# Antibody substitutions against an Actinomycetes RHIM domain-containing protein

Let us begin with the surface our antibody Fv covered. On this RHIM domain-containing protein from Actinomycetes, helices and a short loop presented acidic side chains, several arginines and a small valine patch.

The target: MGLSDSLSLAALGAVALSEGITFLYDEARELLKRWRERRDREVVEVPGSAAGVLDAPLSAAEVADSVVARNAESLTSLRRALIEYAEEGRVPDPGDRGLLDTVDALRRVLEVAYGQRITFRGEQREPTGSGIDVAVEADVVEGYLAGLRARGGLHPGTEVRAEMRIGRVSAGGEAVGVDLDGRSG

The starting Fv, our first baseline: VH: QVQLVQSGAEVKKPGASVKVSCKASGYTFLNHSINWVRQAPRQGLEWMGMIIPLDGLTRYAQKFKDRVTMTRDTSTSTVYMELSSLRSEDTAVYYCARIKRRPSEDDNDYWGQGTLVTVSS VL: DIVMTQTPLSLSVTPGQPASISCRSSESLDEDDEDTYLYWYLHKPGQPPQLLIYLVSDRFSGVPDRFSGSGSGTDFTLKISRVEAEDVGVYYCMQLHFYPITFGGGTKVEIK

Predicted starting complex, target first:
């Protein structure tokens, strides 16, 4: 997932990439802020966005508390890695693979949290708001394998497409396209 | 040399608007955000907001959010700060500034000369 | 918003004597594995603010070594080992840790 998705970001010019970085930076900041303010609630409500940098509107999300808690350190770290771009206006280089990997990593955490794609205008990627596509390939499954495992559940109304190519499932093995149980594997 | 040159002093009446310009030179305008900071008489420094010239993104302090608009013109390397519904407490010197978390010899902190805006009836 | 509180509000210093200015933030400015974004500025009448110290303790280019910064968490200090006539002005601490950017209330330094 990571490498091909970061390559789609490389097709953006510097302006579009800058807008995308700032969008993800601000979304992560807002998600963390709302999570800190949630009190006893099991979900964090995040409003949708019609930001022009997106290829289509982002739907409002109910994000499971456990998803944010599990990813809070990553959201904080990845957001901080982008601070010079989002706050000091450093021009991003679309050829900087480390930067693109960081941007894509932050995007992927947000996509899992929101249960929908986040795609910028100019990318060759599934549009914003579409479900998460998962593809898994394994020769033999001896234990537990999931294409997507959502701890705390998915956003209601999320469409998920999972494609699995499995050679064999051993006795005692299990392969699941989408696991919404919320238990760690 | 890096310079941030601001427009001249202005005298305004309450309820009017003012638009202060800040022209950047000596560096790549698109590479750095520009902040606006003011100082009212006998007061400290107060951050108002910032703009990223590359894409025009702005962030405003909550106190000014409903009255301030920051824009830029990339063809002239100029940013603008417009403050509307002026009150006498908006009398201040307004600075544009390039502020860096990690300044270095080639990537430094720079401030404009300041623009006095006087609001009086 | 992070409130920055400076003390004292003013200092009157005999030339050649030391001065010390305190800045306290309402929240810790430290983050794991991150620089601490705390800065000191000197503002002289008729001039824009001048950066003295960045990242708590690093002197800006051209700033005399009589200026030093220190601190962590919520408590920060600017020291001037020997105050000179050109050091007169208002000193501000500033944080870039969280938006909005906020300044301390200022400390006026004068020569006796």
């Amino acid at each position: 997932m990571g490498l091909s998705d970061s390559l789609s970001l490389a097709a953006l010019g510097a302006v579009a990439l800058s807008e995308g970085i700032t969008f993800l930076y601000d979304e992560a900041r807002e998600l963390l802020k709302r999570w800190r303010e949630r009190r006893d609630r099991e979900v964090v409500e995040v409003p949708g966005s019609a930001a022009g940098v997106l290829d289509a509107p982002l739907s409002a999300a109910e994000v499971a508390d456990s998803v944010v808690a599990r990813n809070a350190e990553s959201l904080t770290s990845l957001r901080r890695a982008l601070i010079e771009y989002a706050e000091e206006g450093r021009v991003p280089d679309p050829g900087d693979r480390g930067l693109l990997d960081t941007v894509d990593a932050l995007r992927r955490v947000l996509e899992v949290a929101y249960g929908q794609r986040i795609t910028f205008r100019g990318e060759q990627r599934e549009p914003t708001g579409s479900g998460i596509d998962v593809a898994v390939e394994a020769d033999v499954v001896e234990g537990y394998l999931a294409g997507l495992r959502a701890r705390g559940g998915l956003h209601p109304g999320t469409e998920v497409r999972a494609e699995m190519r499995i050679g064999r499932v051993s006795a005692g093995g299990e392969a699941v396209g989408v696991d919404l149980d919320g238990r760690s594997g | 040399q890096v310079q941030l040159v601001q427009s001249g002093a202005e005298v305004k009446k309450p309820g009017a608007s003012v638009k202060v310009s800040c022209k950047a030179s000596g560096y790549t305008f698109l590479n750095h955000s520009i902040n606006w900071v003011r100082q009212a008489p006998r007061q400290g420094l107060e951050w108002m907001g910032m703009i990223i010239p590359l894409d025009g993104l702005t962030r405003y302090a909550q106190k000014f959010k409903d009255r301030v608009t920051m824009t830029r013109d990339t063809s002239t390397s100029t940013v603008y700060m417009e403050l509307s519904s002026l009150r006498s407490e908006d009398t201040a010197v307004y600075y544009c500034a390039r502020i860096k978390r990690r300044p270095s010899e080639d990537d430094n902190d720079y401030w404009g000369q300041g623009t006095l805006v006087t609001v009086s009836s | 918003d992070i409130v920055m509180t400076q003390t004292p509000l003013s200092l009157s210093v005999t030339p050649g004597q030391p001065a010390s200015i305190s800045c306290r933030s309402s929240e810790s400015l430290d983050e794991d594995d991150e620089d601490t974004y705390l800065y000191w500025y000197l503002h002289k009448p008729g001039q824009p603010p001048q950066l003295l110290i960045y990242l708590v303790s690093d002197r800006f280019s051209g700033v005399p070594d009589r200026f030093s910064g220190s601190g962590s968490g919520t408590d920060f200090t600017l020291k001037i080992s020997r105050v000179e006539a050109e050091d007169v002005g208002v000193y501000y601490c500033m944080q870039l840790h969280f938006y909005p950017i906020t300044f301390g209330g200022g400390t006026k330094v004068e020569i006796k």

Nobody measured binding here; every structure and outcome was a computational prediction. Numbering ran sequentially along each chain. I will label binder residues VH or VL and leave target residues unlabelled.

## VH p.Asn31Thr and VH p.Arg59Glu

VH Asn31 skimmed the target loop. VH Arg59, near Arg29, formed a salt bridge with Asp26 and hydrogen-bonded to the Ala86 backbone. This mutant was expected to be a far weaker binder. It could not be placed reliably, though glutamate might have repelled Asp26.

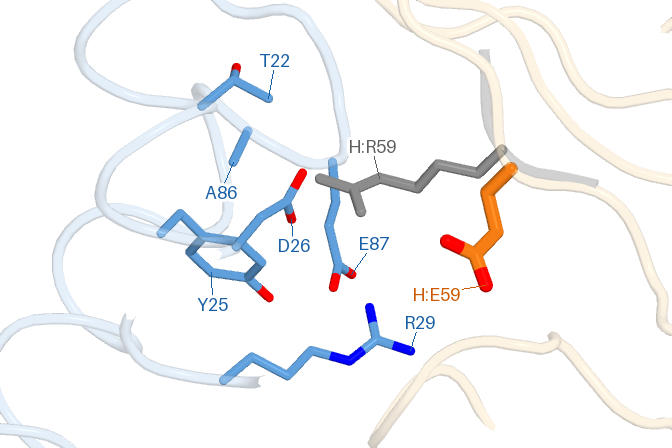
VH p.Arg59Glu overlaid on the baseline pose near Asp26 and Arg29, with the old side chain gray, the new orange and target residues blue. Throughout, dashed lines are the polar contacts of just the one model drawn; only those that persist from model to model count as bonds in the text.

## VH p.Asp55Glu and VH p.Arg59Tyr

VH Asp55 hydrogen-bonded to Ser18 and touched Glu19, while VH Arg59 held Asp26. Replacing both was predicted to be very harmful. The antibody docked differently, with VH Glu55 pairing with Arg108 and VH Tyr59 meeting Ala81 and Thr102, perhaps for want of its original anchoring.

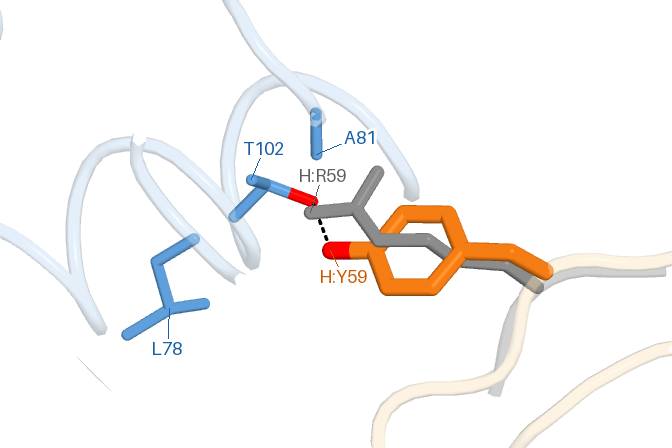
VH p.Arg59Tyr near Ala81 and Thr102, with the baseline overlaid on the mutant's pose.

## VH p.Asp55Arg and VH p.Arg59Trp

The same partners of Ser18 and Asp26 changed again, and a weaker binder was expected. VH Arg55 hydrogen-bonded to Thr22, and VH Trp59 lay against Arg29 and Glu87. These contacts apparently could not replace the former polar bonds.

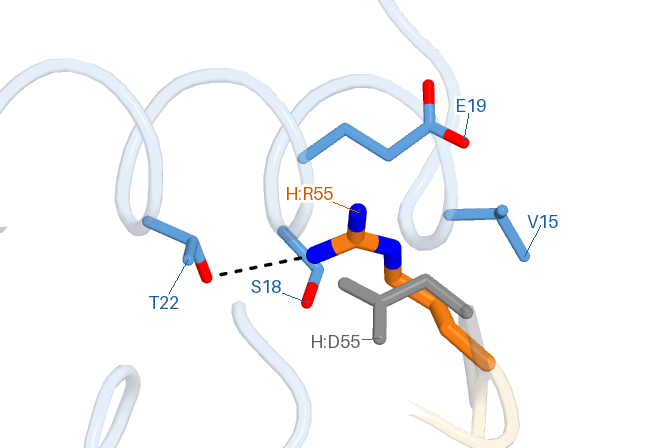
VH p.Asp55Arg beside Ser18, Glu19 and Thr22.

## VH p.Met50His and VH p.Leu54Lys

VH Met50 rested on Glu87, and VH Leu54 on Val15 and Val91. The substitutions were predicted to be severely harmful. No trustworthy pose emerged; a charge between valines seemed unfavorable, but the histidine could also have mattered.

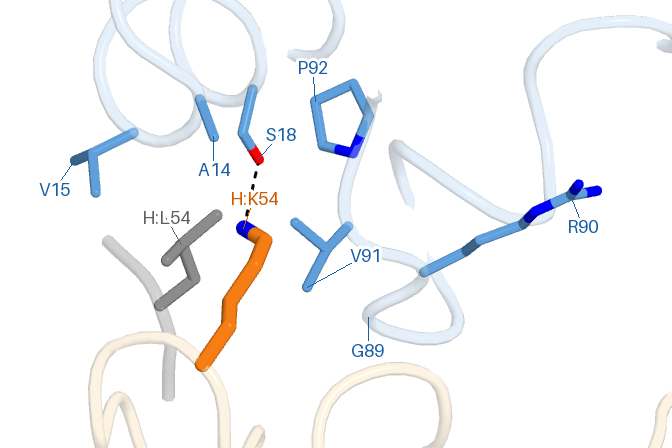
VH p.Leu54Lys with Val15 and Val91.

## VH p.Leu57Ile and VL p.Glu34Asp

VH Leu57 touched Thr22, and VL Glu34 touched Arg80. This pair was predicted to be helpful and entered the baseline. VH Ile57 additionally reached Glu19, VL Asp34 formed a salt bridge with Arg80, and the VL Tyr99 backbone bonded to Arg29. Either substitution may have refined the fit while preserving the chemistry.

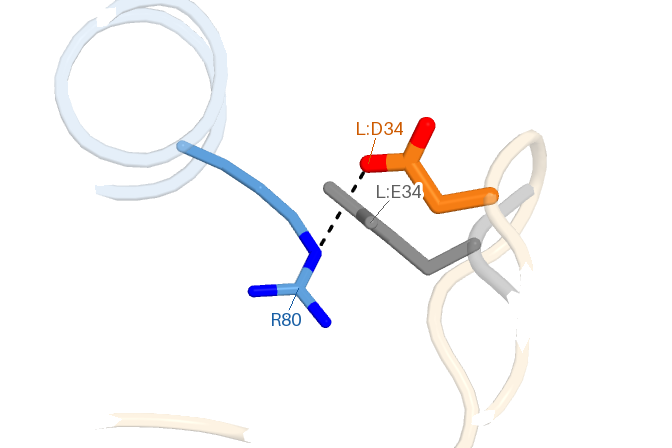
VL p.Glu34Asp beside Arg80.

## VH p.Arg101Tyr

VH Arg101 lay against Ile83 and formed salt bridges with Glu87 and Glu88. With tyrosine there, we had a binder expected to be weaker. The ring retained the packing and hydrogen-bonded to Glu87, which pointed to the missing positive charge as the likely cost.

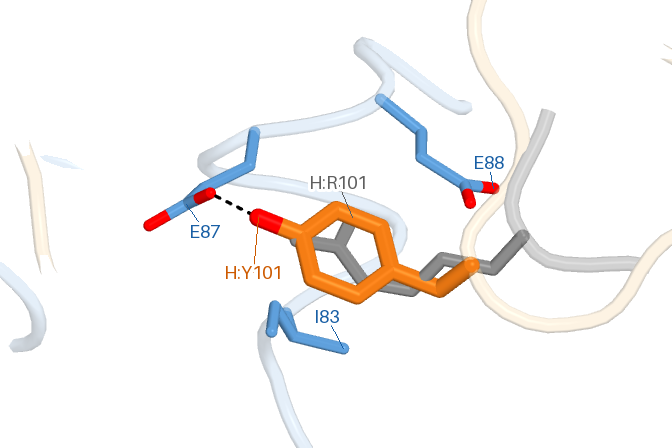
VH p.Arg101Tyr with Ile83, Glu87 and Glu88.

## VH p.Arg101Tyr and VL p.His97Tyr

VH Arg101 held those glutamates, while VL His97 hydrogen-bonded to Arg80. Changing both was also predicted to be harmful. VH Tyr101 lacked the salt bridges, and VL Tyr97 merely grazed Arg36 and Arg79, so lost polar contacts plausibly explained the decline.

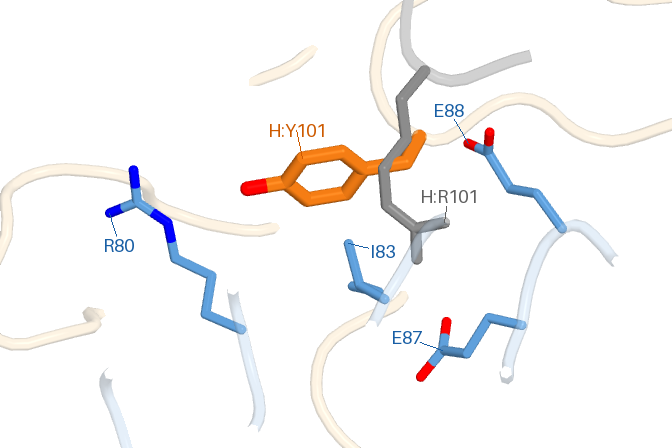
VH p.Arg101Tyr among Arg80, Ile83, Glu87 and Glu88.

## VH p.Arg59Tyr and VH p.Arg101Gly

Between them, these arginines engaged Asp26, Glu87 and Glu88. The mutant was expected to be a much weaker binder. Its placement was uncertain, possibly because too little positive charge remained opposite those acids.

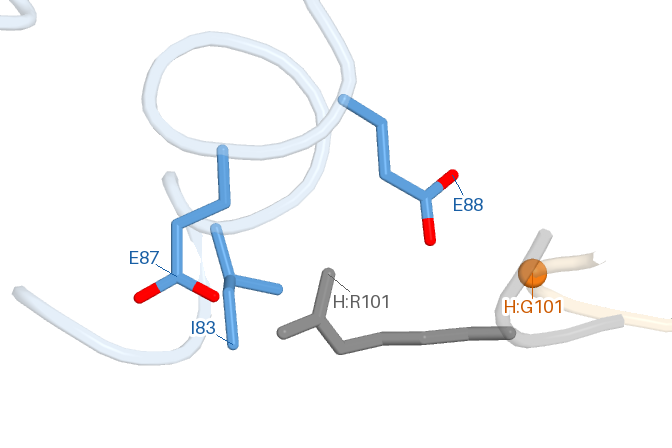
VH p.Arg101Gly overlaid on the baseline pose near Ile83, Glu87 and Glu88.

## VH p.Ser33Leu and VL p.Glu31Met

VH Ser33 bonded to the backbone of Glu87 and Glu88, and VL Glu31 leaned on Arg80. This combination was predicted to be highly harmful. VH Leu33 still held Glu88, but the antibody shifted, VL Met31 left Arg80, and VH Met50, VH Ile52 and VH Asp55 lost contacts. Leucine may have been too bulky so near the target backbone.

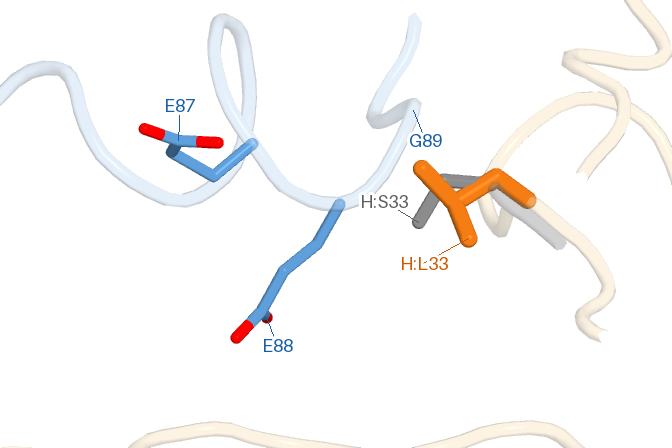
VH p.Ser33Leu against Glu87, Glu88 and Gly89.

## VH p.Leu54Ser and VL p.Tyr37Asp

VH Leu54 covered the valine patch, and VL Tyr37 lay on Arg80. The expected result was a weaker binder. VL Asp37 gained a salt bridge to Arg80, but VH Ser54 hardly reached the valines. Lost packing at either site may have outweighed the new charge pair.

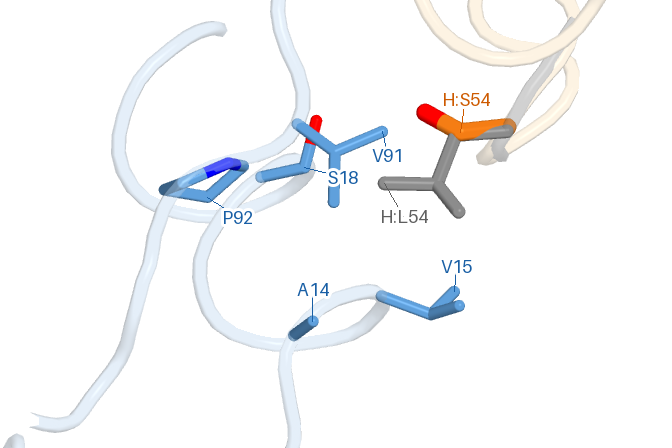
VH p.Leu54Ser near Val15, Ser18 and Val91.

## VL p.Phe98Tyr

VL Phe98 sat against Arg79. Adding a hydroxyl was predicted to be harmless, with no clear gain, so the baseline stood. The ring kept its contact, probably explaining the tolerance, although VL Tyr99 lost its bond to Arg29.

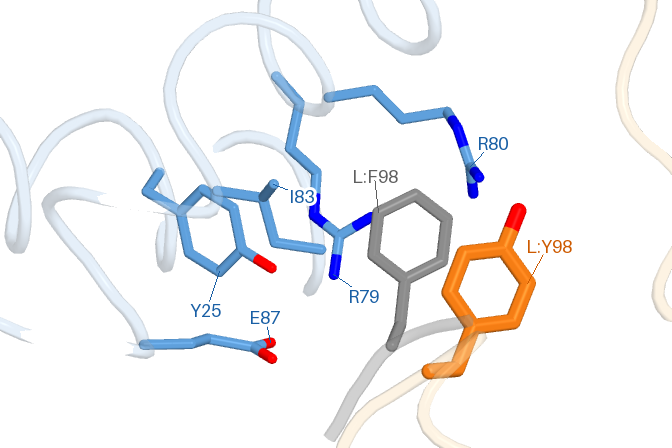
VL p.Phe98Tyr with Arg79, Arg80 and Ile83.

## VL p.Tyr37Met

Here we returned to VL Tyr37, resting on Arg80. Methionine was predicted to be helpful and was carried forward. It scarcely met Arg80, but VL Phe98 now packed there. Perhaps removing one ring let another settle; the contacts gave no firmer explanation.

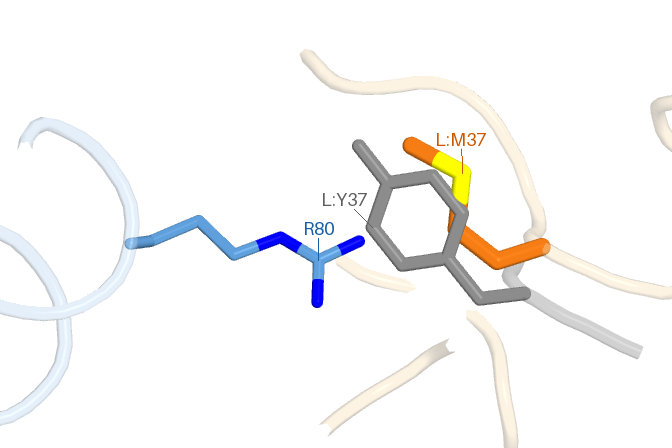
VL p.Tyr37Met beside Arg80.

## VH p.Arg59Tyr and VH p.Arg101Tyr

In this baseline, the arginines still paired with Asp26, Glu87 and Glu88. A far weaker binder was expected from the double substitution. The pose changed, taking VH Tyr59 to Ala81 and Thr102, and VH Tyr101 to Glu73 and Thr76. Neutral rings apparently could not hold the acidic site.

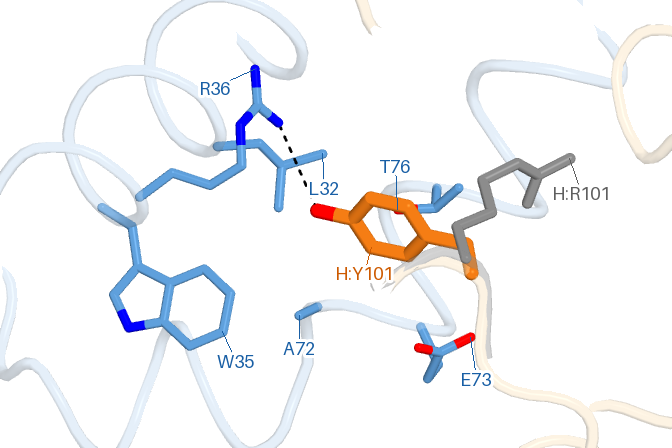
VH p.Arg101Tyr near Glu73 and Thr76, with the baseline overlaid on the mutant's pose.

## VH p.Ile52Lys and VL p.Phe98Tyr

VH Ile52 touched Gly89, while VL Phe98 now covered Arg79, Arg80 and Ile83. Expected to be a stronger binder, this mutant became the baseline. VH Lys52 kept Gly89 and added hydrogen bonds to Ser18, Thr22 and the Tyr85 backbone, while VL Tyr98 packed as before. Since the tyrosine alone had changed little earlier, lysine's reach across the helices probably supplied the gain.

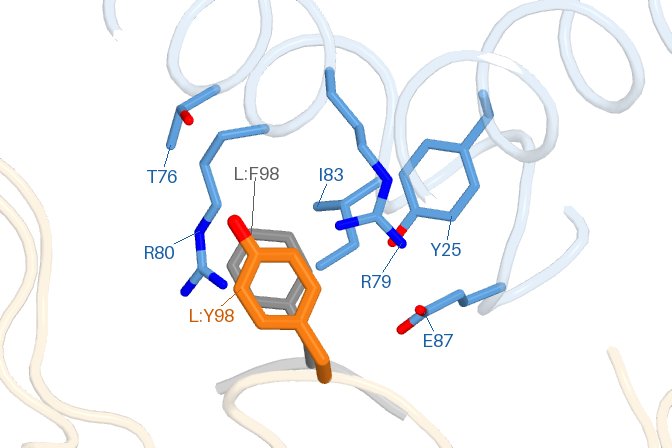
VL p.Phe98Tyr among Thr76, Arg79, Arg80 and Ile83.

## VH p.Ser33Ala

VH Ser33 now bonded to the backbone from Glu87 through Gly89. Alanine was predicted to be harmless, and the baseline kept serine. VH Ala33 preserved the packing and backbone bond with Glu88, suggesting that smallness mattered more than the hydroxyl.

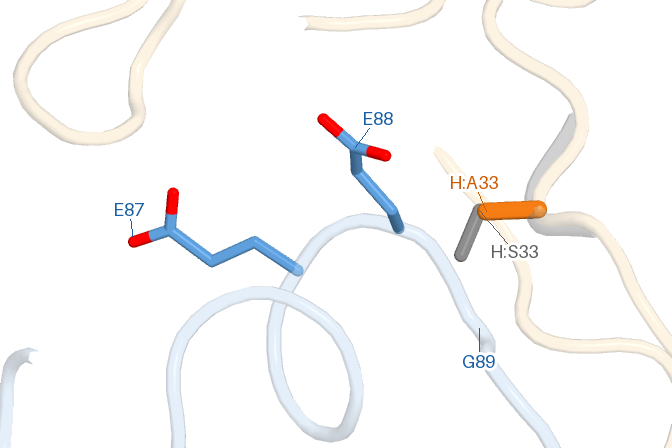
VH p.Ser33Ala against Glu87, Glu88 and Gly89.

## What the target asked of a binder

The best design carried VH p.Ile52Lys, VH p.Leu57Ile, VL p.Glu34Asp, VL p.Tyr37Met and VL p.Phe98Tyr, and was expected to be a far stronger binder than the start.

Its sequence: VH: QVQLVQSGAEVKKPGASVKVSCKASGYTFLNHSINWVRQAPRQGLEWMGMIKPLDGITRYAQKFKDRVTMTRDTSTSTVYMELSSLRSEDTAVYYCARIKRRPSEDDNDYWGQGTLVTVSS VL: DIVMTQTPLSLSVTPGQPASISCRSSESLDEDDDDTMLYWYLHKPGQPPQLLIYLVSDRFSGVPDRFSGSGSGTDFTLKISRVEAEDVGVYYCMQLHYYPITFGGGTKVEIK

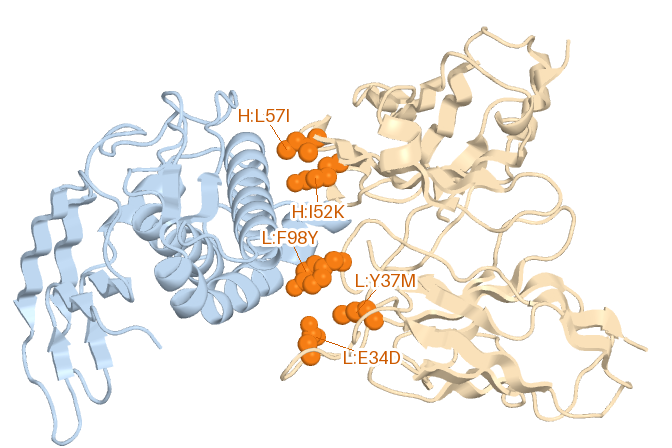
The final complex, with the target pale blue, the binder pale orange and the substituted side chains as orange spheres.

So what should we take home? The predictions favored arginines at VH 59 and VH 101, facing Asp26, Glu87 and Glu88, and a long hydrogen-bond donor at VH 52. They suggested a small residue at VH 33 and hydrophobic ones at VH 50, VH 54 and VH 57. Around Arg80, they favored acids at VL 31 and VL 34, methionine at VL 37, and either phenylalanine or tyrosine at VL 98, though several of these preferences rested only on paired substitutions.

They argued against removing either arginine and, more tentatively, against crowding the backbone near Glu88 or putting polar side chains on the valine patch.